# Substitutions in a minibinder against a MEDS domain-containing protein

The target is a MEDS domain-containing protein from Bacillaceae.

Target sequence: MDSLIVDLYHEYKKNNGGHICYLYNQEENYINNAVSFISAGIRNGDFIFLLENDRNLRLIQERLHKEFSTDQLSNLLVMNNYDFYYAQGNFHPHIVVSEFLKTLEPHLEKKTSISTWGLVEWREDKEIYEKLAEYEQIVDKSVNEKGILSVCVYPAGKTPGSFRKALHNCHNIVINDEEVMHLS

Starting binder sequence: MDIKEILKKVKPEAYKSDEEGYWFLHAKYENYSVSLEIEGVDEFSDEELVEILERRIKNKKRLELAYFVAKKYGDKRMEKVFEELLKKIEKK

Folding the sequences together gives this model.
């Protein structure tokens, strides 16, 4: 049985990449979707860059280790999302995208299929939504130009309406746990 | 620098552990800073936390800062976790 996220994985891989925004509501559905996307990537031989909090990493990796061997998991790179996004202390959109692309560079040079899954979480910051919108605009341009398939994940409950409009404007598609979301 | 002097001068920016298991530490001392956030911290064993934090903290000075802050706040669990990680780094 194919979920929406698996159907989108195959559609965008056929179309040489894309930029998916996932606004999740329920953690169990979220973990199932993350595992499904990553599993599809492993079966395709992708290099996969996974940015998650430590709890979700444990849950996702437990599921993946039941299905895949150590060799099959060798192209999965995992990092803590806060450590990555805040490596320079504060959230700096251009620096974060530069580090993201630098991480992917060896695989781009080898023309390996690349998939990314990143849970975006943030520290208290009055300007966070402006910074996140800028970040996502740069990511959108970069992934579409380079043929990368990227899922950028946000908790739906922490995403106010004006920011949701920005997300719709800089992703190929916006989904929730089960269906495509449409800007009304 | 002497441990007593470090404990007097360390000013954590934020430290929290709540009933829902969200734990965080943000601290600065001189030129060093450490920032850690762990969702579901109570769902992990102490051994799992050592393994997680070994991957997240590579710098010994940042680890020492986290250790002293946990000690200052009386967080015996995290103090023990950071102490074990410090021992692992000393052996490398």
């Amino acid at each position: 049985m194919d979920s929406l996220i698996v159907d989108l994985y195959h559609e965008y891989k056929k179309n040489n990449g894309g930029h998916i925004c996932y606004l999740y509501n329920q953690e169990e559905n979220y973990i199932n979707n993350a595992v499904s996307f990553i599993s599809a990537g492993i079966r395709n031989g992708d290099f996969i860059f996974l940015l998650e909090n430590d709890r979700n990493l444990r849950l996702i990796q437990e599921r993946l280790h039941k299905e895949f061997s150590t060799d099959q998991l060798s192209n999965l790179l995992v990092m803590n999302n806060y450590d990555f996004y805040y490596a320079q202390g504060n959230f700096h959109p251009h620096i974060v995208v530069s580090e993201f692309l630098k991480t992917l560079e060896p695989h781009l040079e080898k023309k390996t299929s690349i998939s990314t899954w990143g849970l975006v979480e943030w520290r208290e910051d009055k300007e966070i939504y402006e910074k996140l919108a800028e970040y996502e605009q740069i990511v959108d341009k970069s992934v579409n130009e380079k043929g990368i398939l990227s899922v950028c994940v946000y908790p739906a409950g922490k995403t106010p309406g004006s920011f949701r409009k920005a997300l719709h404007n800089c992703h190929n598609i916006v989904i929730n746990d089960e269906e495509v979301m449409h800007l009304s | 620098m002497d441990i007593k002097e470090i404990l007097k001068k360390v000013k954590p920016e934020a430290y929290k552990s709540d009933e829902e298991g969200y734990w965080f530490l943000h601290a600065k001392y001189e030129n060093y800073s450490v920032s850690l956030e762990i969702e579901g911290v109570d769902e992990f064993s102490d051994e799992e936390l050592v393994e997680i934090l070994e991957r997240r903290i590579k710098n010994k000075k940042r680890l020492e800062l986290a250790y002293f802050v946990a000690k200052k706040y009386g967080d015996k669990r995290m103090e023990k976790v950071f102490e074990e990680l410090l021992k692992k780094i000393e052996k490398k």

All structures and effects on binding described here are computed predictions, not laboratory measurements.

## 1. F44M and I52F

The F44M/I52F variant's engagement with the target likely fades sharply. In the starting binder, loop residue F44 lies against target D54, R55 and R58, while I52 on helix 2 also meets D54. The candidate cannot be placed reliably on the target. Losing the flat ring at 44 or adding bulk at 52 could each be responsible.

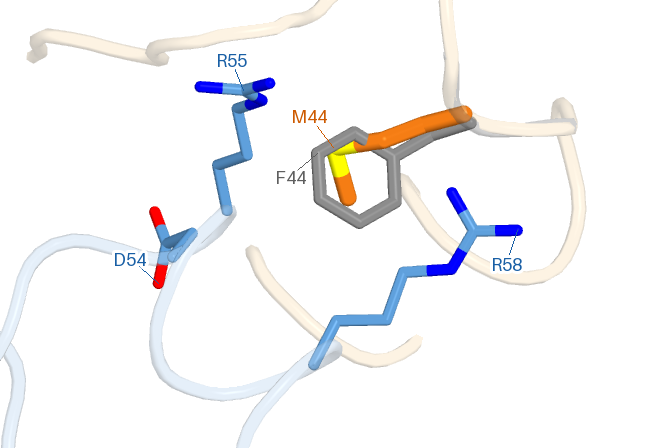
F44M overlaid on the earlier pose near target D54, R55 and R58, with the old side chain gray, the new one orange and target residues blue. Dashes in these pictures mark polar contacts in a single prediction; the discussion ignores those that don't recur across predictions.

## 2. E37K

Given E37K, predicted binding to the target rises. On binder strand 3, the glutamate rests against target Y82 and forms a salt bridge with R123; lysine keeps the Y82 contact and gives up the bridge. Elsewhere, binder S35 gains a hydrogen bond to target Y82, binder R56 settles against target D54, and binder E39 leaves target R55 and sits near the like-charged E121. The benefit may come from this wider adjustment. This candidate becomes the parent sequence.

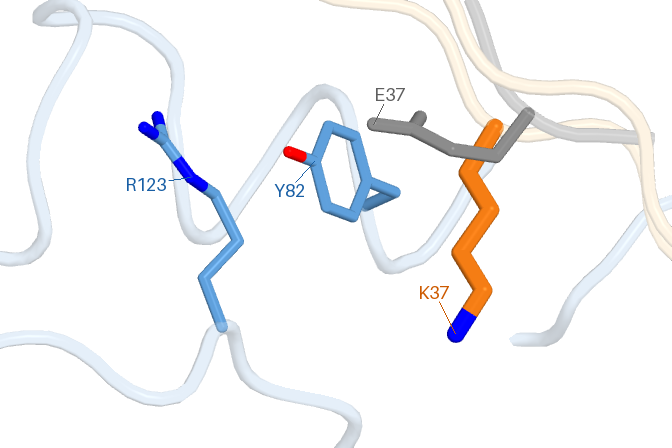
E37K beside target Y82 and R123.

## 3. R56S

With R56S, the binder is predicted to hold the target far more loosely. From helix 2, R56 forms salt bridges with target D54 and D83 and a hydrogen bond to N80, lying against all of them. Serine has neither the reach nor the charge to serve this acidic patch, which probably explains why no credible binding arrangement emerges.

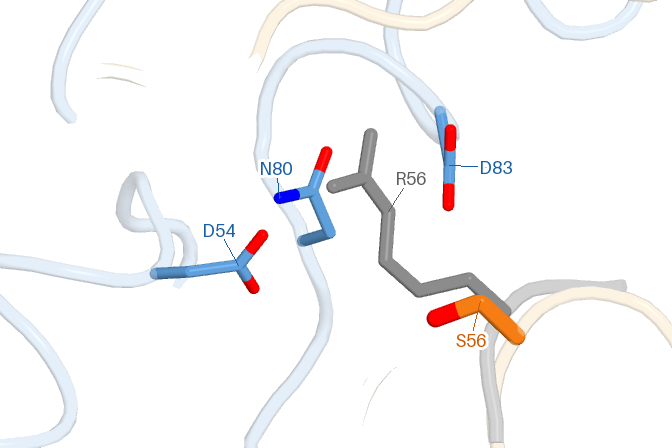
R56S overlaid on the earlier pose, with target D54, N80 and D83.

## 4. H26R

Introducing H26R is expected to leave binding essentially intact. The histidine on binder strand 2 only grazes target G89 and R123. Arginine puts a positive charge near R123 at no evident cost, perhaps because both side chains are flexible. The parent sequence keeps H26.

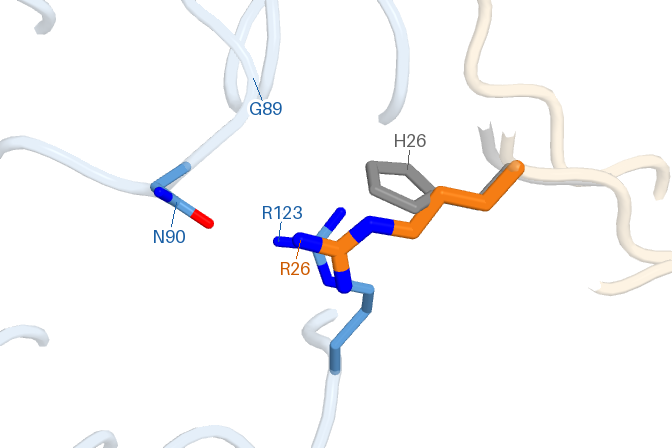
H26R near target G89, N90 and R123.

## 5. F44I

Under F44I, modelled binding is worse. Phenylalanine spans target D54, R55 and R58, whereas isoleucine reaches only D54. An aromatic ring offers a broad face for arginine side chains to lie against, and the smaller, branched residue apparently cannot replace it.

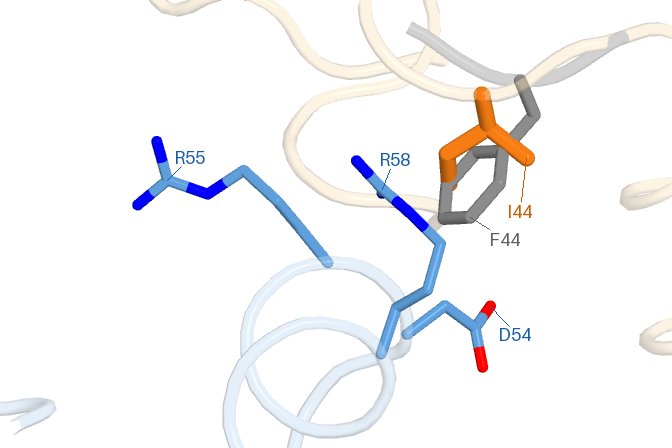
F44I beside target D54, R55 and R58.

## 6. L36F and R56E

In silico, L36F with R56E should greatly lower affinity. L36, on binder strand 3, only brushes target Y82 and D83, while binder R56 pairs with target D54 and D83. The candidate finds no dependable position on the target. A glutamate facing those carboxylates is the likelier cause, though a cost from the larger residue at 36 cannot be excluded.

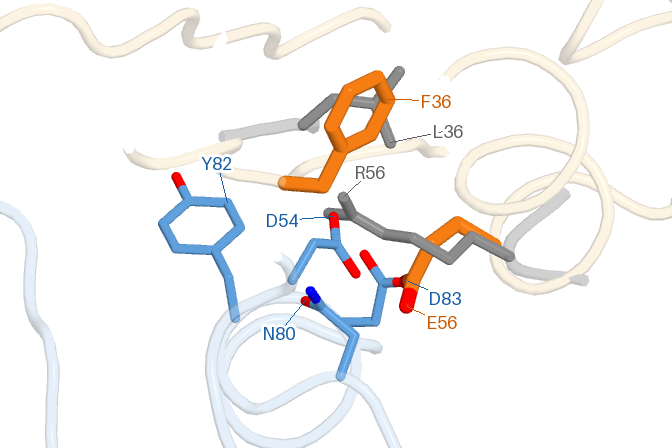
R56E and L36F overlaid on the earlier pose, with target D54, N80, Y82 and D83.

## 7. E43Y and R56N

Engagement of the E43Y/R56N variant likely falls steeply. In the parent sequence, loop residue E43 forms a salt bridge with target R55 and a backbone hydrogen bond to R58. Tyrosine removes that negative charge, and asparagine at 56 removes the positive charge facing target D54 and D83. The resulting complex is too uncertain to read contacts from, and the two effects cannot be separated.

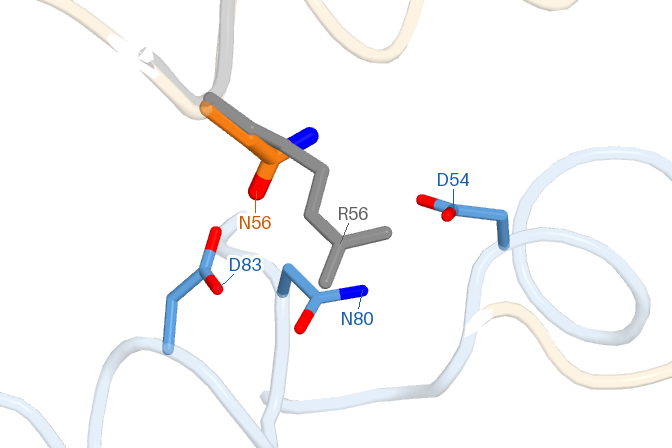
R56N overlaid on the earlier pose, with target D54, N80 and D83.

## 8. E39K and R56H

Given E39K and R56H, computed binding drops a long way. Binder E39 touches target N53 and lies near E121, so lysine might seem a sensible match. Histidine at 56, however, is short and mostly neutral, a poor partner for target D54 and D83. No reliable complex is predicted, and any benefit from the lysine could be hidden by the loss of the arginine.

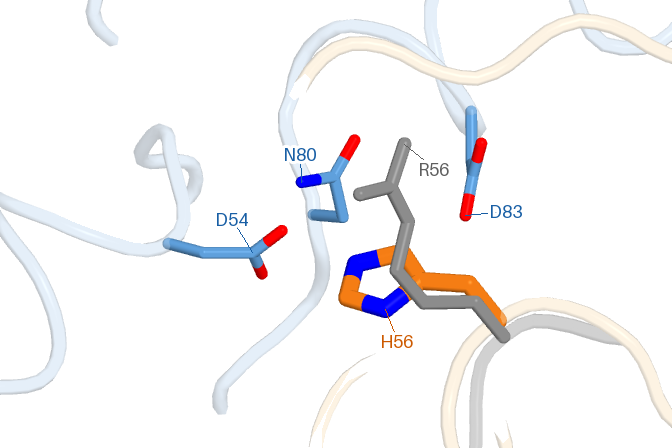
R56H overlaid on the earlier pose, with target D54, N80 and D83.

## 9. F44L

With F44L, the binder is expected to bind more loosely. Leucine keeps the contact with target R58 but lets go of D54 and R55. Like isoleucine, it covers only part of the surface under the ring, suggesting that shape matters here as well as hydrophobicity.

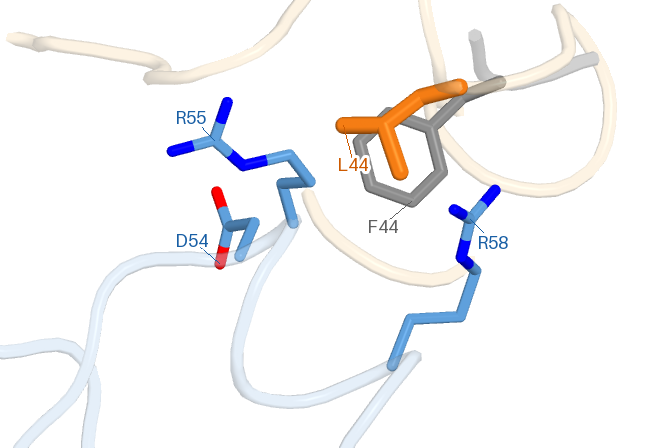
F44L beside target D54, R55 and R58.

## 10. E43R

Introducing E43R is predicted to lower binding. The new arginine still lies against target R55 and keeps the backbone hydrogen bond to R58, but the salt bridge to R55 is gone. The cost could reflect either the missing bridge or the arrival of a positive charge beside the target's arginines.

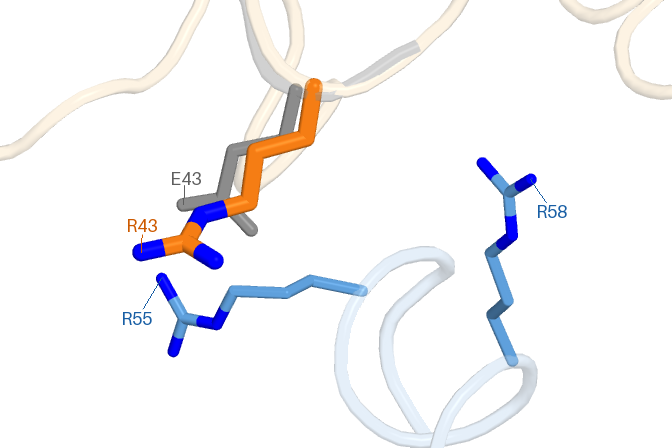
E43R beside target R55 and R58.

## 11. N59D and K61N

Under N59D and K61N, predicted binding is better. Binder position 59 lies in a loop and 61 in helix 3, and neither makes a persistent contact with the target before or after. The contacts therefore do not explain the gain, and neither substitution can be credited alone. Both join E37K in the parent sequence.

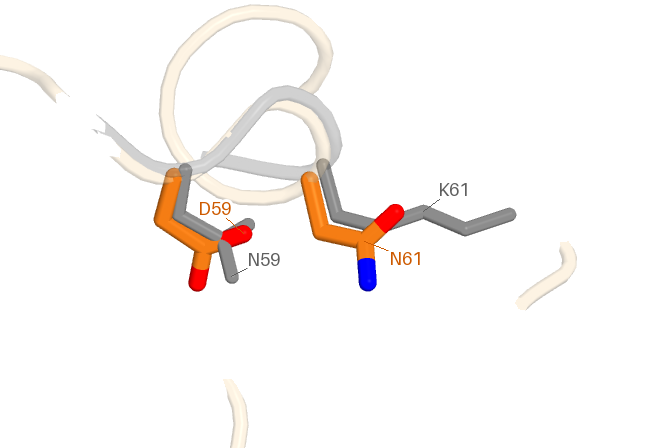
N59D and K61N, with no target residue close enough to be drawn.

## 12. F44Y and D46E

In silico, F44Y with D46E should reduce affinity substantially. Tyrosine trades the ring's packing against target D54, R55 and R58 for hydrogen bonds to the backbone of D54 and R55, and binder E43 loses its backbone hydrogen bond to target R58. Position 46, on binder helix 2, has no lasting target contact with either residue. Accommodating the hydroxyl plausibly disturbs the loop, although D46E may contribute.

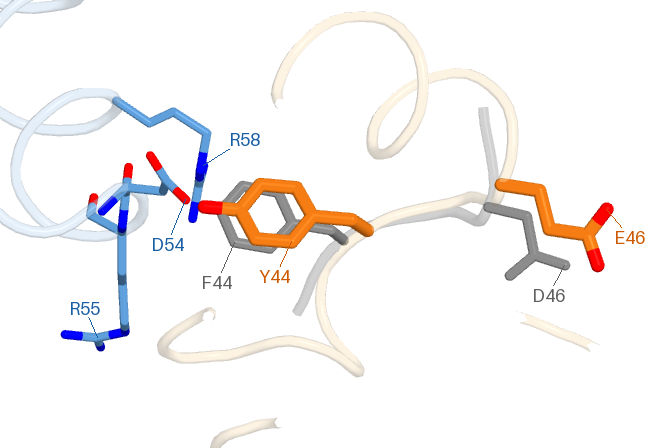
F44Y and D46E, with target D54, R55 and R58.

## 13. K37I

The K37I variant's engagement with the target likely weakens. Isoleucine rests on target Y82 as lysine does, but the hydrogen bond from binder S35 to Y82 disappears. Removing the charge, or branching close to the backbone, may change how this strand meets the tyrosine.

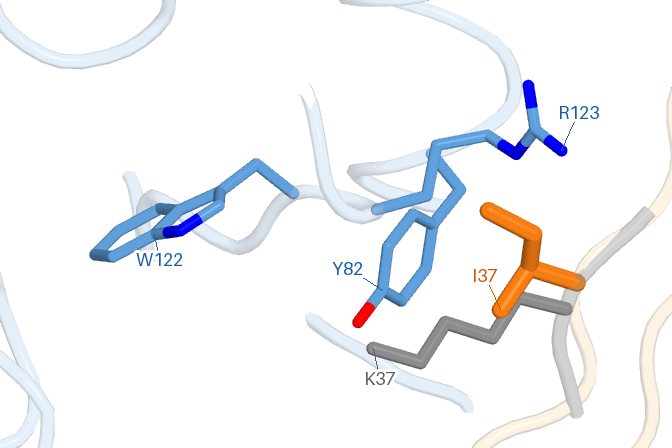
K37I near target Y82, W122 and R123.

## 14. K37F

Given K37F, modelled binding drops. Phenylalanine also keeps the contact with target Y82, so the contacts offer no direct explanation. Glutamate, isoleucine and phenylalanine all touch Y82 yet fare worse than lysine, which suggests that its positive charge supplies something packing cannot.

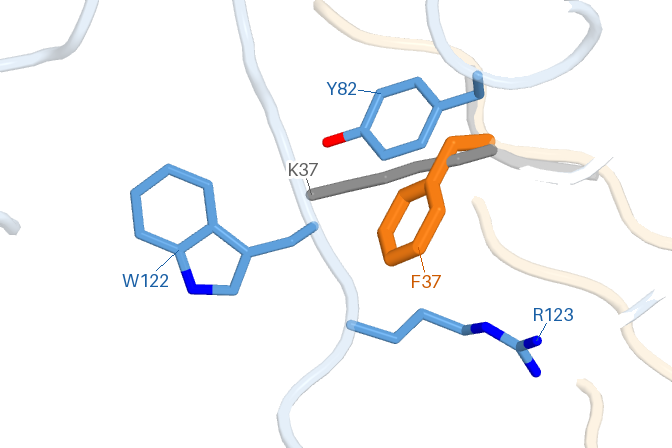
K37F near target Y82, W122 and R123.

## 15. E39F and G40D

With E39F and G40D, the binder is predicted to bind much more loosely. In the parent sequence, E39 lies against target N53 and E121, and the loop residue G40 just skims target R55. The candidate has no well-defined placement. A bulky ring may suit this polar site poorly, or the loop may need glycine's backbone freedom.

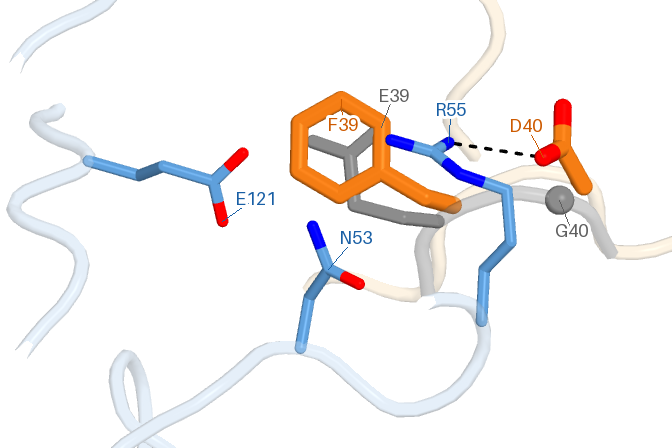
E39F and G40D, with target N53, R55 and E121.

## 16. E43D

Introducing E43D should leave predicted binding about level. The shorter aspartate keeps the backbone hydrogen bond to target R58 but loses both the packing and the salt bridge with R55. That bridge thus looks dispensable, and the cost of E43R more probably comes from adding positive charge. The parent sequence retains E43.

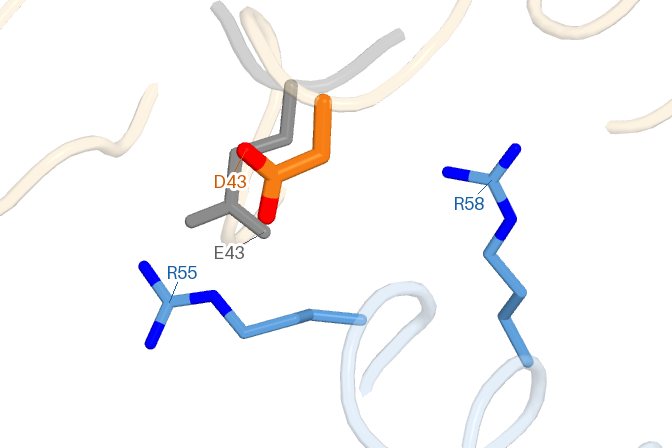
E43D beside target R55 and R58.

## 17. I52E

Under I52E, computed binding is far worse. Isoleucine provides a nonpolar contact with target D54, and with glutamate in its place no convincing complex appears. The new carboxylate probably repels D54 and may also compete for binder R56, a helical turn away.

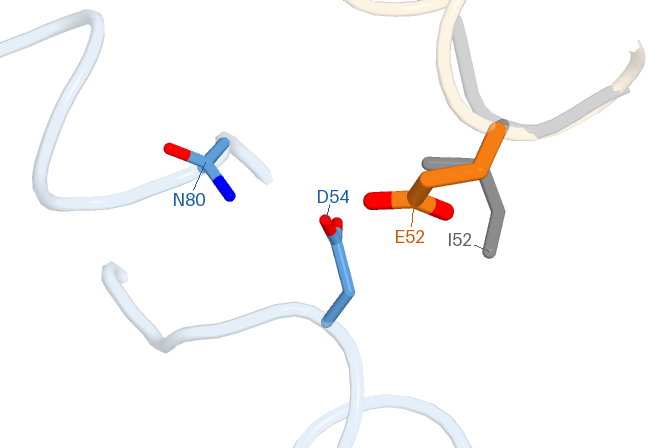
I52E overlaid on the earlier pose, with target D54 and N80.

## 18. E39D

In silico, E39D should raise affinity for the target. Aspartate keeps the contact with target N53 and remains near E121, but no longer presses against it. Binder K37 now reaches target E121 and forms a salt bridge, while binder F24 gains a contact with target Y82. Shortening the acid plausibly makes room for the lysine. The substitution is carried forward.

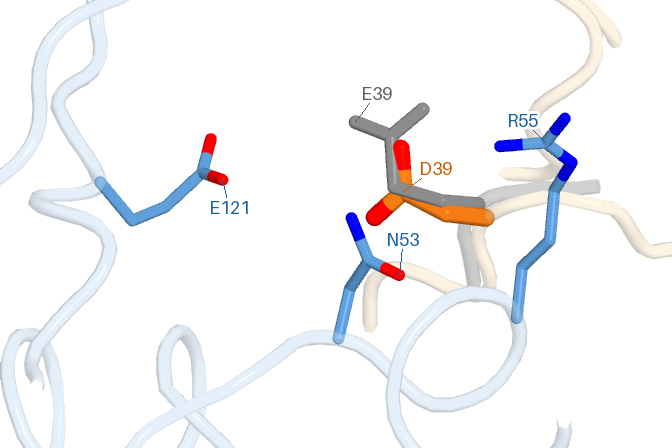
E39D near target N53, R55 and E121.

## The final design and what the target wants

The best design is candidate 18, which carries E37K, E39D, N59D and K61N and is predicted to bind far better than the starting binder, with a confidently modelled interface.

Final sequence: MDIKEILKKVKPEAYKSDEEGYWFLHAKYENYSVSLKIDGVDEFSDEELVEILERRIKDKNRLELAYFVAKKYGDKRMEKVFEELLKKIEKK

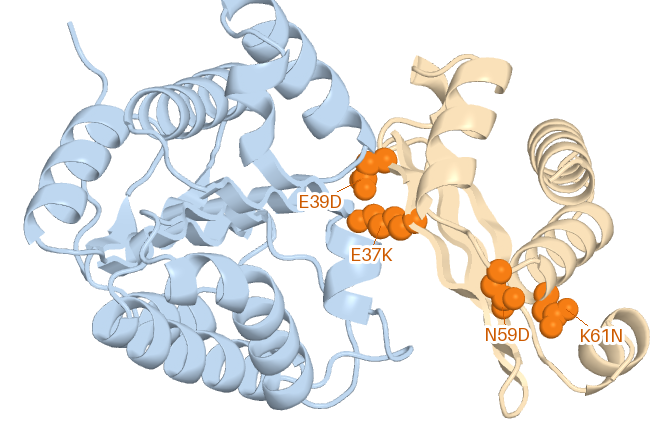
The whole final complex, with the target pale blue, the binder pale orange and side chains that differ from the start as orange spheres.

The predictions favor arginine at binder position 56, facing target D54, N80 and D83; every candidate lacking it fares far worse, though only R56S isolates the position. They also favor phenylalanine at 44, spread across target D54, R55 and R58, and the nonpolar isoleucine at 52 against target D54.

Along binder strand 3, the preferred arrangement is lysine at 37, lying on target Y82 and pairing with E121, with a short aspartate at 39 beside target N53. Binder S35 and F24 also engage target Y82. At binder position 43, either acid serves. Binder E13, E20 and E48 form salt bridges with target R123, K158 and R58 respectively, although their importance is untested. Binder D59 and N61 are favored as a pair, without steady target contact.

The predictions argue against shortening or reversing the charge of R56, aliphatic replacements at 44, hydrophobic residues at 37, a positive charge at 43 and an acid at 52. Tyrosine at 44, phenylalanine at 39 and aspartate at 40 also deserve caution, though each appears only alongside another substitution.